Biochemist: The starting design is an antibody Fv against the Myb-like domain of Xenopus tropicalis Myb/SANT-like DNA-binding domain-containing protein 4.

The target is: LKRKRKSNFSVQETQTLLKEIKKRRDIIFSKQLNTTINEMKRKAWEEIAECVNALGEGEQRTGTEVKRRYLDWR

The antibody is: VH: QVQLVQSGAEVKKPGSSVKVSCKASGGSFSIAGIHWVRQAPGQGLEWIGRILVHIDLTNYNQKFKGRATITADKSTSTAYMELSSLRSEDTAVYYCARMIYYSRSFNAYWGQGTLVTVSS VL: QIQLTQSPSSLSASVGDRVTITCSASSSVKNFYWYQQKPGKAPKAWIYYASNLQSGVPSRFSGSGSGTDYTLTISSLQPEDFATYYCQQDHKGLVTFGGGTKVEIK

Backbone model:
Amino acid sequence: LKRKRKSNFSVQETQTLLKEIKKRRDIIFSKQLNTTINEMKRKAWEEIAECVNALGEGEQRTGTEVKRRYLDWR
Amino acid sequence: QVQLVQSGAEVKKPGSSVKVSCKASGGSFSIAGIHWVRQAPGQGLEWIGRILVHIDLTNYNQKFKGRATITADKSTSTAYMELSSLRSEDTAVYYCARMIYYSRSFNAYWGQGTLVTVSS
Amino acid sequence: QIQLTQSPSSLSASVGDRVTITCSASSSVKNFYWYQQKPGKAPKAWIYYASNLQSGVPSRFSGSGSGTDYTLTISSLQPEDFATYYCQQDHKGLVTFGGGTKVEIK
Repeated sequence: LKRKRKSNFSVQETQTLLKEIKKRRDIIFSKQLNTTINEMKRKAWEEIAECVNALGEGEQRTGTEVKRRYLDWR
Repeated sequence: QVQLVQSGAEVKKPGSSVKVSCKASGGSFSIAGIHWVRQAPGQGLEWIGRILVHIDLTNYNQKFKGRATITADKSTSTAYMELSSLRSEDTAVYYCARMIYYSRSFNAYWGQGTLVTVSS
Repeated sequence: QIQLTQSPSSLSASVGDRVTITCSASSSVKNFYWYQQKPGKAPKAWIYYASNLQSGVPSRFSGSGSGTDYTLTISSLQPEDFATYYCQQDHKGLVTFGGGTKVEIK
């Protein structure tokens, strides 16, 4: 129907995703619960998506999509 | 707002090198993708290469591999393109561009261009 | 290396004419763009991801295509559309531009 999945991440996309998460681990894995931290996490995932998208390896992805992919791997 | 300001025009002799700078403002340089594109008088756009600052990854048009070097300095938010062994055919306006790939949009921000003239 | 063949290289048309510019890739591409450039100015992003108009681009412009064949159409040419149009693709970090189409108003 309308829910076509985007293709799997390439090796380069996966390596970039993991590297960019690591750079932002203090924000991504913060246990604080407040609006400021939640917005910082959202922005961090959007920046990670921009980094992955810039590779030109595949389809363009949102911060939510790259976050979902990471969580699926764990 | 993203802005790119390039260094000024240069006149060079054949066999020398030129290094053009591109200072970025209005965005996070640490995740910038900076492209270099040139345009000879009366001709079309020719891609030279790009740098992805976040992973320090460069890709070059094969035509320029060995002569072009693209670098970035995070401390000054400045990208550079150096072209060596210049010839008269390298006379062109050199542009830097920051291309941002959002999932549902795209932006390209261009510098003002730098004229490089190669003549004896 | 993916090559883009853009056609025509130049054209002259009257205000109000429908203008069509084509761009063919040597192999299938997914990331495809059009730029407008006026004399003495840097190029401007015009159409992205084949069919999406950049902010501020008049609705008389449209883009279409997939795979290897892409088209930019101006439904009713206006004097301000005098410019050169370039197609561009991005594949695994390697970028290619088409040769350009110069649009002149009669």

How does it sit?

Structural biologist: The structures and binding outcomes here are all computed predictions, not measurements. Each chain is numbered sequentially, and I call antibody residues heavy or light. The heavy loops cover the target's helices around E20 and from E47 to L55, and reach R61 and T62. The light chain meets the target's loop around G56 and Q60.

Biochemist: Light N31, in CDR-L1, only grazes target G56, G58 and Q60. Is complex formation favoured or disfavoured by N31L?

Structural biologist: Favoured, in the prediction, so this mutant becomes the parent sequence. Leucine packs against those residues, and light K30 settles against target G58. A nonpolar side chain probably suits the exposed backbone around these glycines.

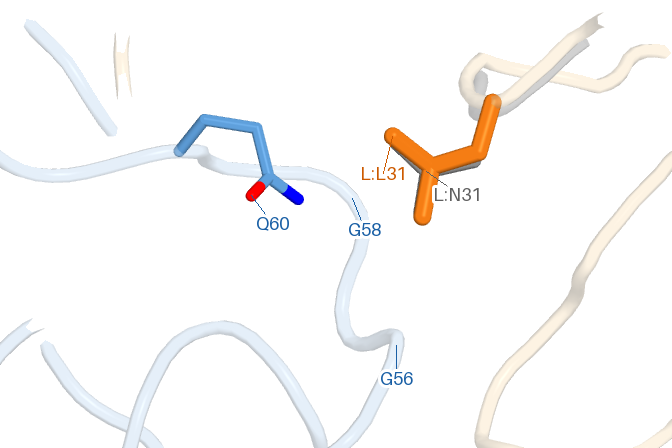
Light N31L by target G56, G58 and Q60, with the old side chain gray, the new orange and target residues blue. These views use one predicted model apiece and draw its polar contacts as dashes; the discussion ignores those that don't recur across predictions.

Biochemist: Heavy R50, in CDR-H2, hydrogen-bonds to the backbone of target A54. Is R50Y worse at binding than the parent sequence?

Structural biologist: Yes, it is predicted to be far worse, with no reliable placement on the target. Tyrosine presumably cannot reproduce arginine's bond.

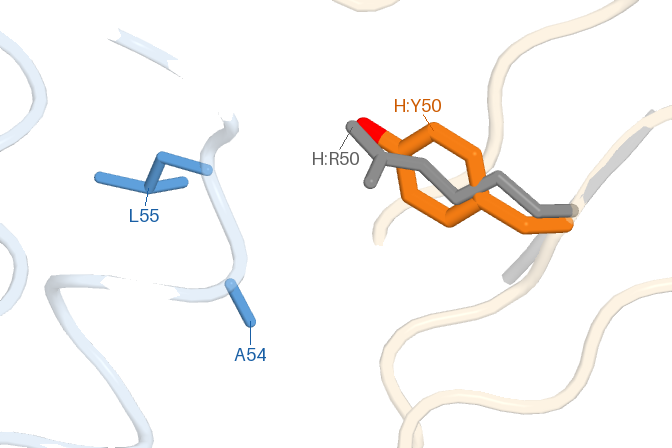
Heavy R50Y, overlaid on the parent pose, by target A54 and L55.

Biochemist: Nearby, heavy L52 rests against target A54 and L55. After L52G, does the antibody attach better?

Structural biologist: No, it is expected to attach far less well. No dependable pose emerges, but removing the side chain likely empties a hydrophobic contact.

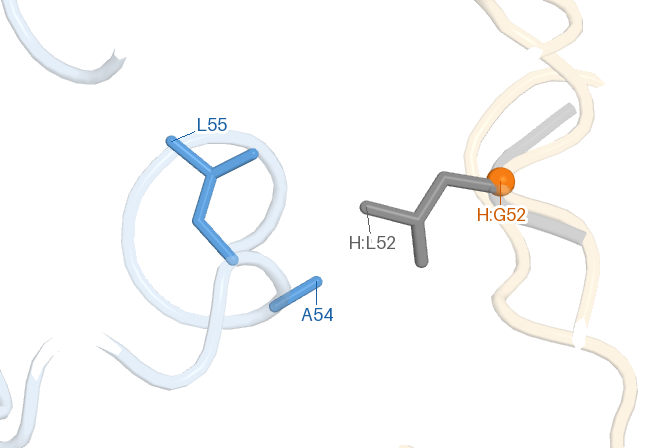
Heavy L52G, overlaid on the parent pose, by target A54 and L55.

Biochemist: Light K30 touches target G58, while light L31 covers target G56, G58 and Q60. Do K30Q and L31N together favour or disfavour the complex?

Structural biologist: They strongly disfavour it, as modelled. Both new residues merely brush the loop, although heavy I100 gains contact with target E50. Losing leucine probably contributes, since this reverses the earlier gain; K30Q's own effect is unclear.

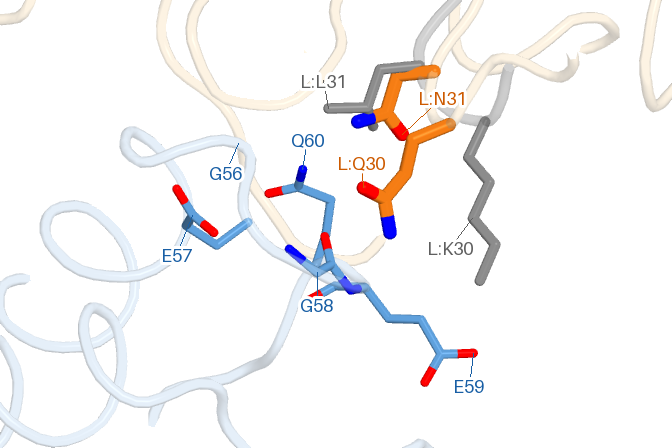
Light K30Q and L31N by the target's G56 to Q60 loop.

Biochemist: Is light L31Q, replacing that same loop-covering leucine, a worse binder?

Structural biologist: Yes, far worse by prediction. Glutamine hydrogen-bonds to the backbone of target G58, but light K30 loses its contact there, and heavy-chain contacts around target E50 rearrange. The bond apparently cannot replace leucine's packing.

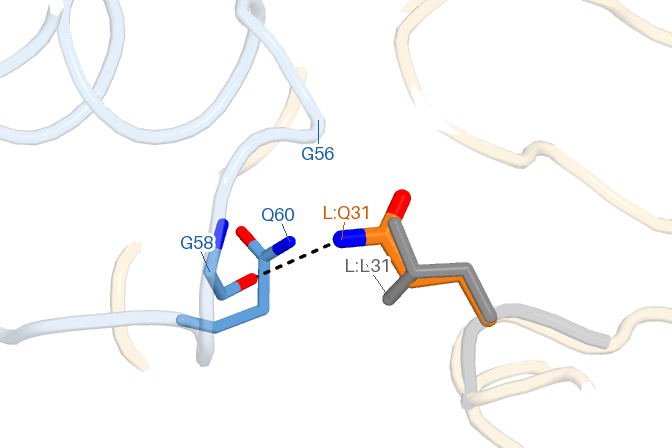
Light L31Q by target G56, G58 and Q60.

Biochemist: Heavy H54, in CDR-H2, lies against target E20 and C51. It hydrogen-bonds to C51's backbone, and its own backbone bonds to target K23. Does H54N improve attachment?

Structural biologist: Yes, predicted attachment improves, and this becomes the parent sequence. Asparagine keeps the packing and the K23 bond, trading the C51 bond for one to E20. Heavy S103 also bonds to target E46, and heavy R104 meets target T62. The compact amide may be better placed to donate to E20's carboxylate.

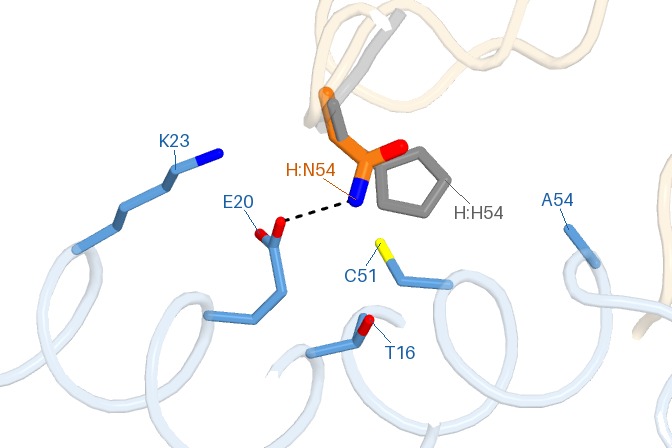
Heavy H54N by target E20, K23 and C51.

Biochemist: Light Y49 now packs against and hydrogen-bonds to target Q60. Is the complex favoured or disfavoured by light Y49D plus heavy N54G, at that E20 contact?

Structural biologist: Strongly disfavoured, the prediction says. Glycine keeps only the backbone bond to target K23, aspartate makes no lasting contact, and heavy S103 shifts partners. Either mutation could be responsible.

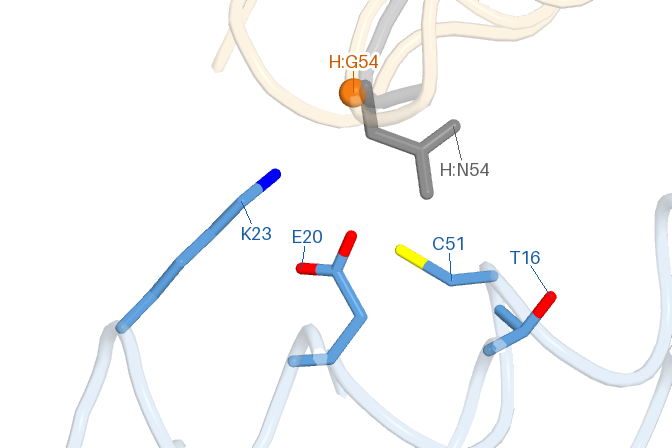
Heavy N54G by target E20, K23 and C51.

Biochemist: Back at light L31, against the target's glycines and Q60, is L31T worse than the parent sequence?

Structural biologist: Yes, computed binding is much worse. Threonine only skims Q60, and heavy S103 and R104 lose their recently gained contacts. It seems too short and polar to cover the loop.

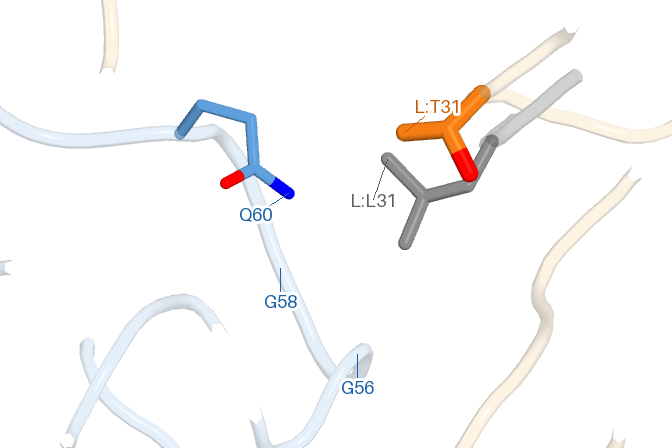
Light L31T by target G56, G58 and Q60.

Biochemist: Heavy Y101, in CDR-H3, lies against target N53 and A54. Does the Y101G mutant attach better?

Structural biologist: No, far less well in the model. Glycine just grazes target Q60, and heavy S103 and R104 lose their packing against target T62. The ring probably supplies surface, while glycine may also loosen the loop.

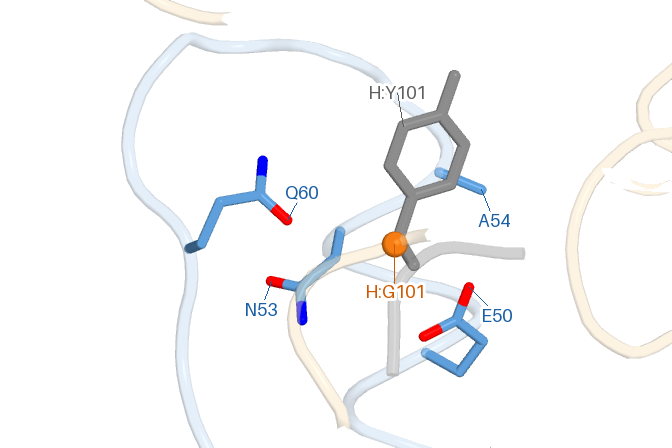
Heavy Y101G by target N53, A54 and Q60.

Biochemist: Heavy S105, further along, has no persistent target contact. Does S105R favour or disfavour the complex?

Structural biologist: Neither; predicted binding is about the same, and the parent sequence stays. Arginine finds no steady partner either, which may explain the tolerance, though contacts from heavy S103 to target E46 and heavy R104 to target T62 lapse.

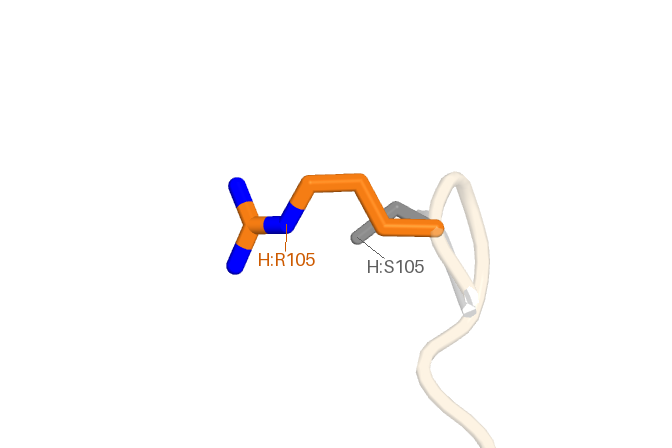
Heavy S105R, with no target residue near enough to draw.

Biochemist: Heavy N54 bonds to target E20 and K23. Is N54V worse at binding?

Structural biologist: Yes, far worse as computed, and its placement is uncertain. Valine's branched side chain cannot donate a hydrogen bond and may fit this polar site poorly.

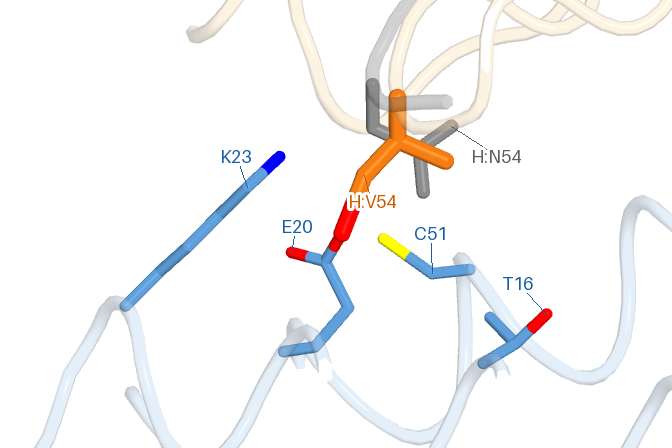
Heavy N54V by target E20, K23 and C51.

Biochemist: Heavy I31, in CDR-H1, sits against target E47 and C51. Is attachment better after I31H?

Structural biologist: No, it is predicted to be weaker. Histidine retains those contacts and bonds to target R24, but heavy K74 approaches the similarly charged target K23, and heavy R104 leaves target T62. The contacts don't clearly explain the decline.

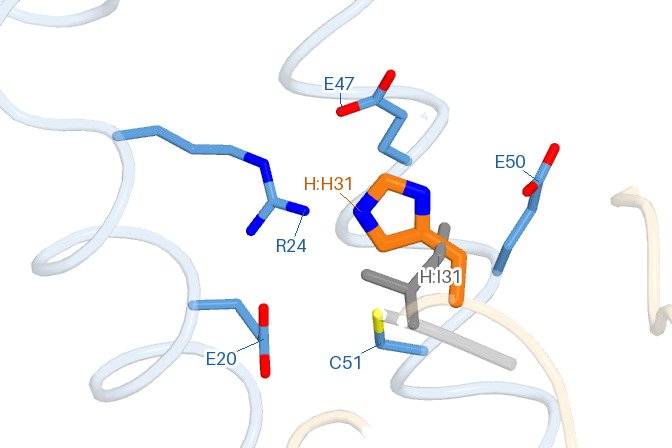
Heavy I31H by target R24, E47 and C51.

Biochemist: Heavy Y102 brushes target E50 and N53, while heavy S103 bonds to target E46 and touches T62. Do Y102F and S103P favour or disfavour the complex?

Structural biologist: They favour it in the prediction, and both enter the parent sequence. Phenylalanine packs against target E46, A49 and E50, and proline against Q60, R61 and T62. Heavy R98 gains a salt bridge to target E50, though light Y49 loses its bond to target Q60. The less polar ring may seat better and proline may stiffen the loop, but their contributions cannot be separated.

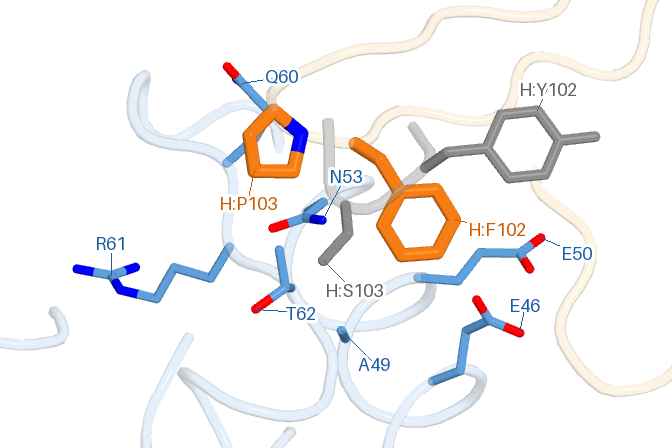
Heavy Y102F and S103P by target E46, A49, E50 and Q60 to T62, with the earlier antibody overlaid on the new pose.

Biochemist: Heavy R50 still bonds to target A54's backbone. Is R50I worse than this parent sequence?

Structural biologist: Yes, expected binding is far worse, without a trustworthy pose. Isoleucine's side chain offers no donor, which probably matters here.

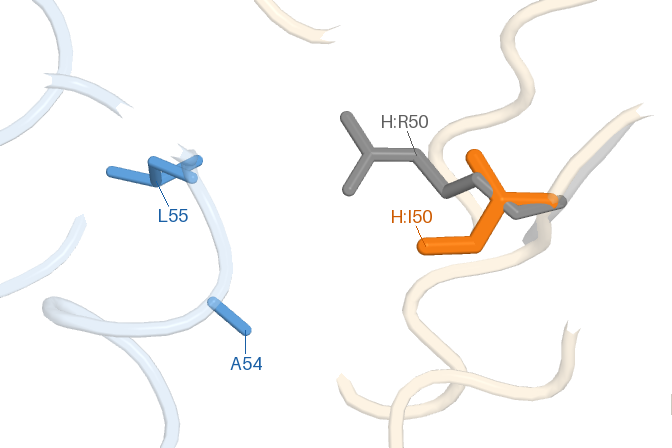
Heavy R50I, overlaid on the parent pose, by target A54 and L55.

Biochemist: With heavy R50M, a long, flexible replacement at that backbone contact, does the antibody attach better?

Structural biologist: No, far less well by prediction, again with no settled placement. Length alone seems insufficient without arginine's charged, hydrogen-bonding tip.

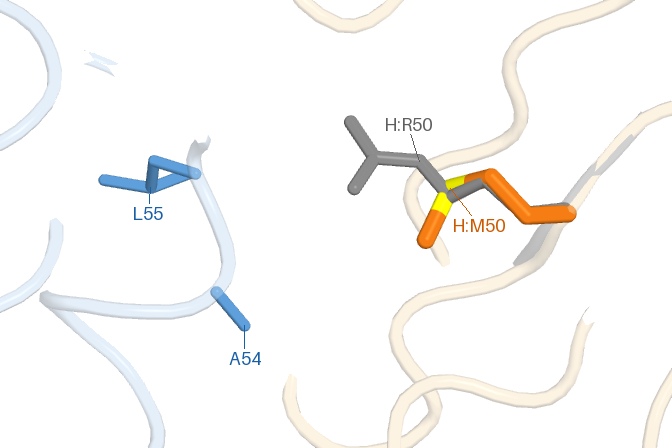
Heavy R50M, overlaid on the parent pose, by target A54 and L55.

Biochemist: Heavy I55 lightly touches target Q12, T16, K19, E20 and L55. Heavy Y101 rests on target N53 and A54, its backbone bonding to N53. Is the complex favoured or disfavoured by I55Y with Y101F?

Structural biologist: Strongly disfavoured, as modelled. The new tyrosine packs against target T16 and E20 and bonds to E20, while phenylalanine keeps the backbone bond but packs only against A54. Heavy L52 loses its packing, and heavy N54 no longer packs against E20. The bulkier tyrosine may displace its neighbours, though neither mutation is tested alone.

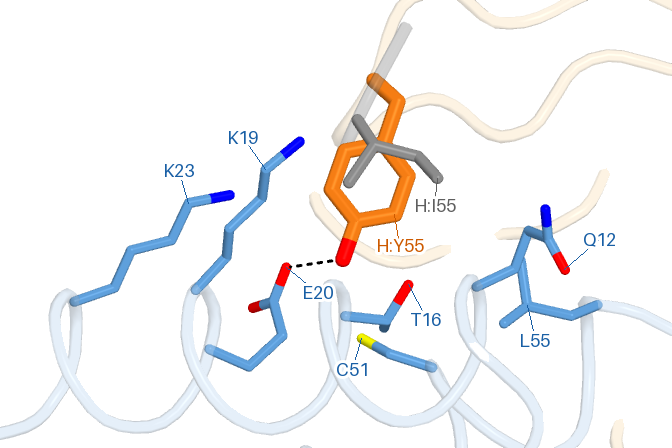
Heavy I55Y by target T16, K19, E20 and L55.

Biochemist: Heavy F102 lies across target E46, A49 and E50. Is F102E a worse binder?

Structural biologist: Yes, far worse in the prediction. Glutamate only grazes target N53 and Q60. It gives up the ring's packing and is probably repelled by E46 and E50.

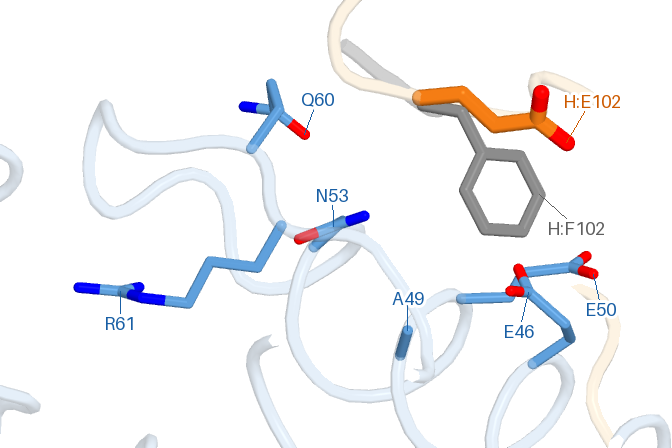
Heavy F102E by target E46, A49, E50, N53 and Q60.

Biochemist: Which sequence ranks best overall?

Structural biologist: The one carrying light N31L and heavy H54N, Y102F and S103P: VH: QVQLVQSGAEVKKPGSSVKVSCKASGGSFSIAGIHWVRQAPGQGLEWIGRILVNIDLTNYNQKFKGRATITADKSTSTAYMELSSLRSEDTAVYYCARMIYFPRSFNAYWGQGTLVTVSS VL: QIQLTQSPSSLSASVGDRVTITCSASSSVKLFYWYQQKPGKAPKAWIYYASNLQSGVPSRFSGSGSGTDYTLTISSLQPEDFATYYCQQDHKGLVTFGGGTKVEIK

It is predicted to bind far better than the starting design, with a confidently modelled interface.

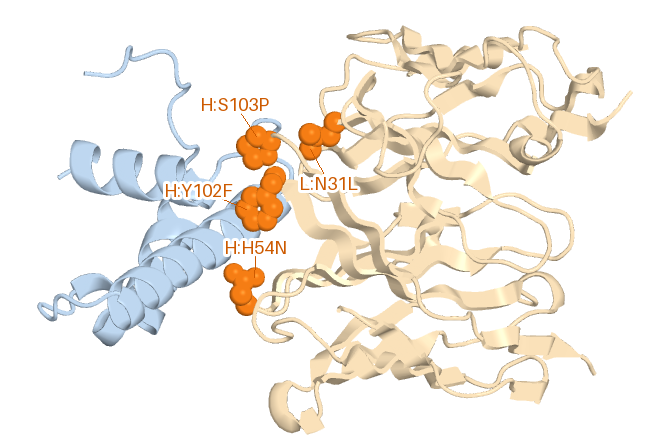
The final complex, with the target pale blue, the antibody pale orange and side chains differing from the start as orange spheres.

Biochemist: So what does this target want from a binder?

Structural biologist: Around target N53 to L55, the predictions favour arginine at heavy 50 for the backbone bond, a hydrophobic leucine at heavy 52 and tyrosine's ring at heavy 101. They prefer a compact donor, asparagine, at heavy 54 facing target E20, and leucine at light 31 over the target's glycine-rich loop. Phenylalanine and proline at heavy 102 and 103 are favoured as a pair, covering the acidic helix face and target Q60 to T62.

They argue against polar residues at light 31, replacing heavy R50, cutting packing residues down to glycine, valine at heavy 54 and negative charge at heavy 102. An added hydrogen bond is not enough by itself: isoleucine outranks histidine at heavy 31, and leucine outranks glutamine at light 31.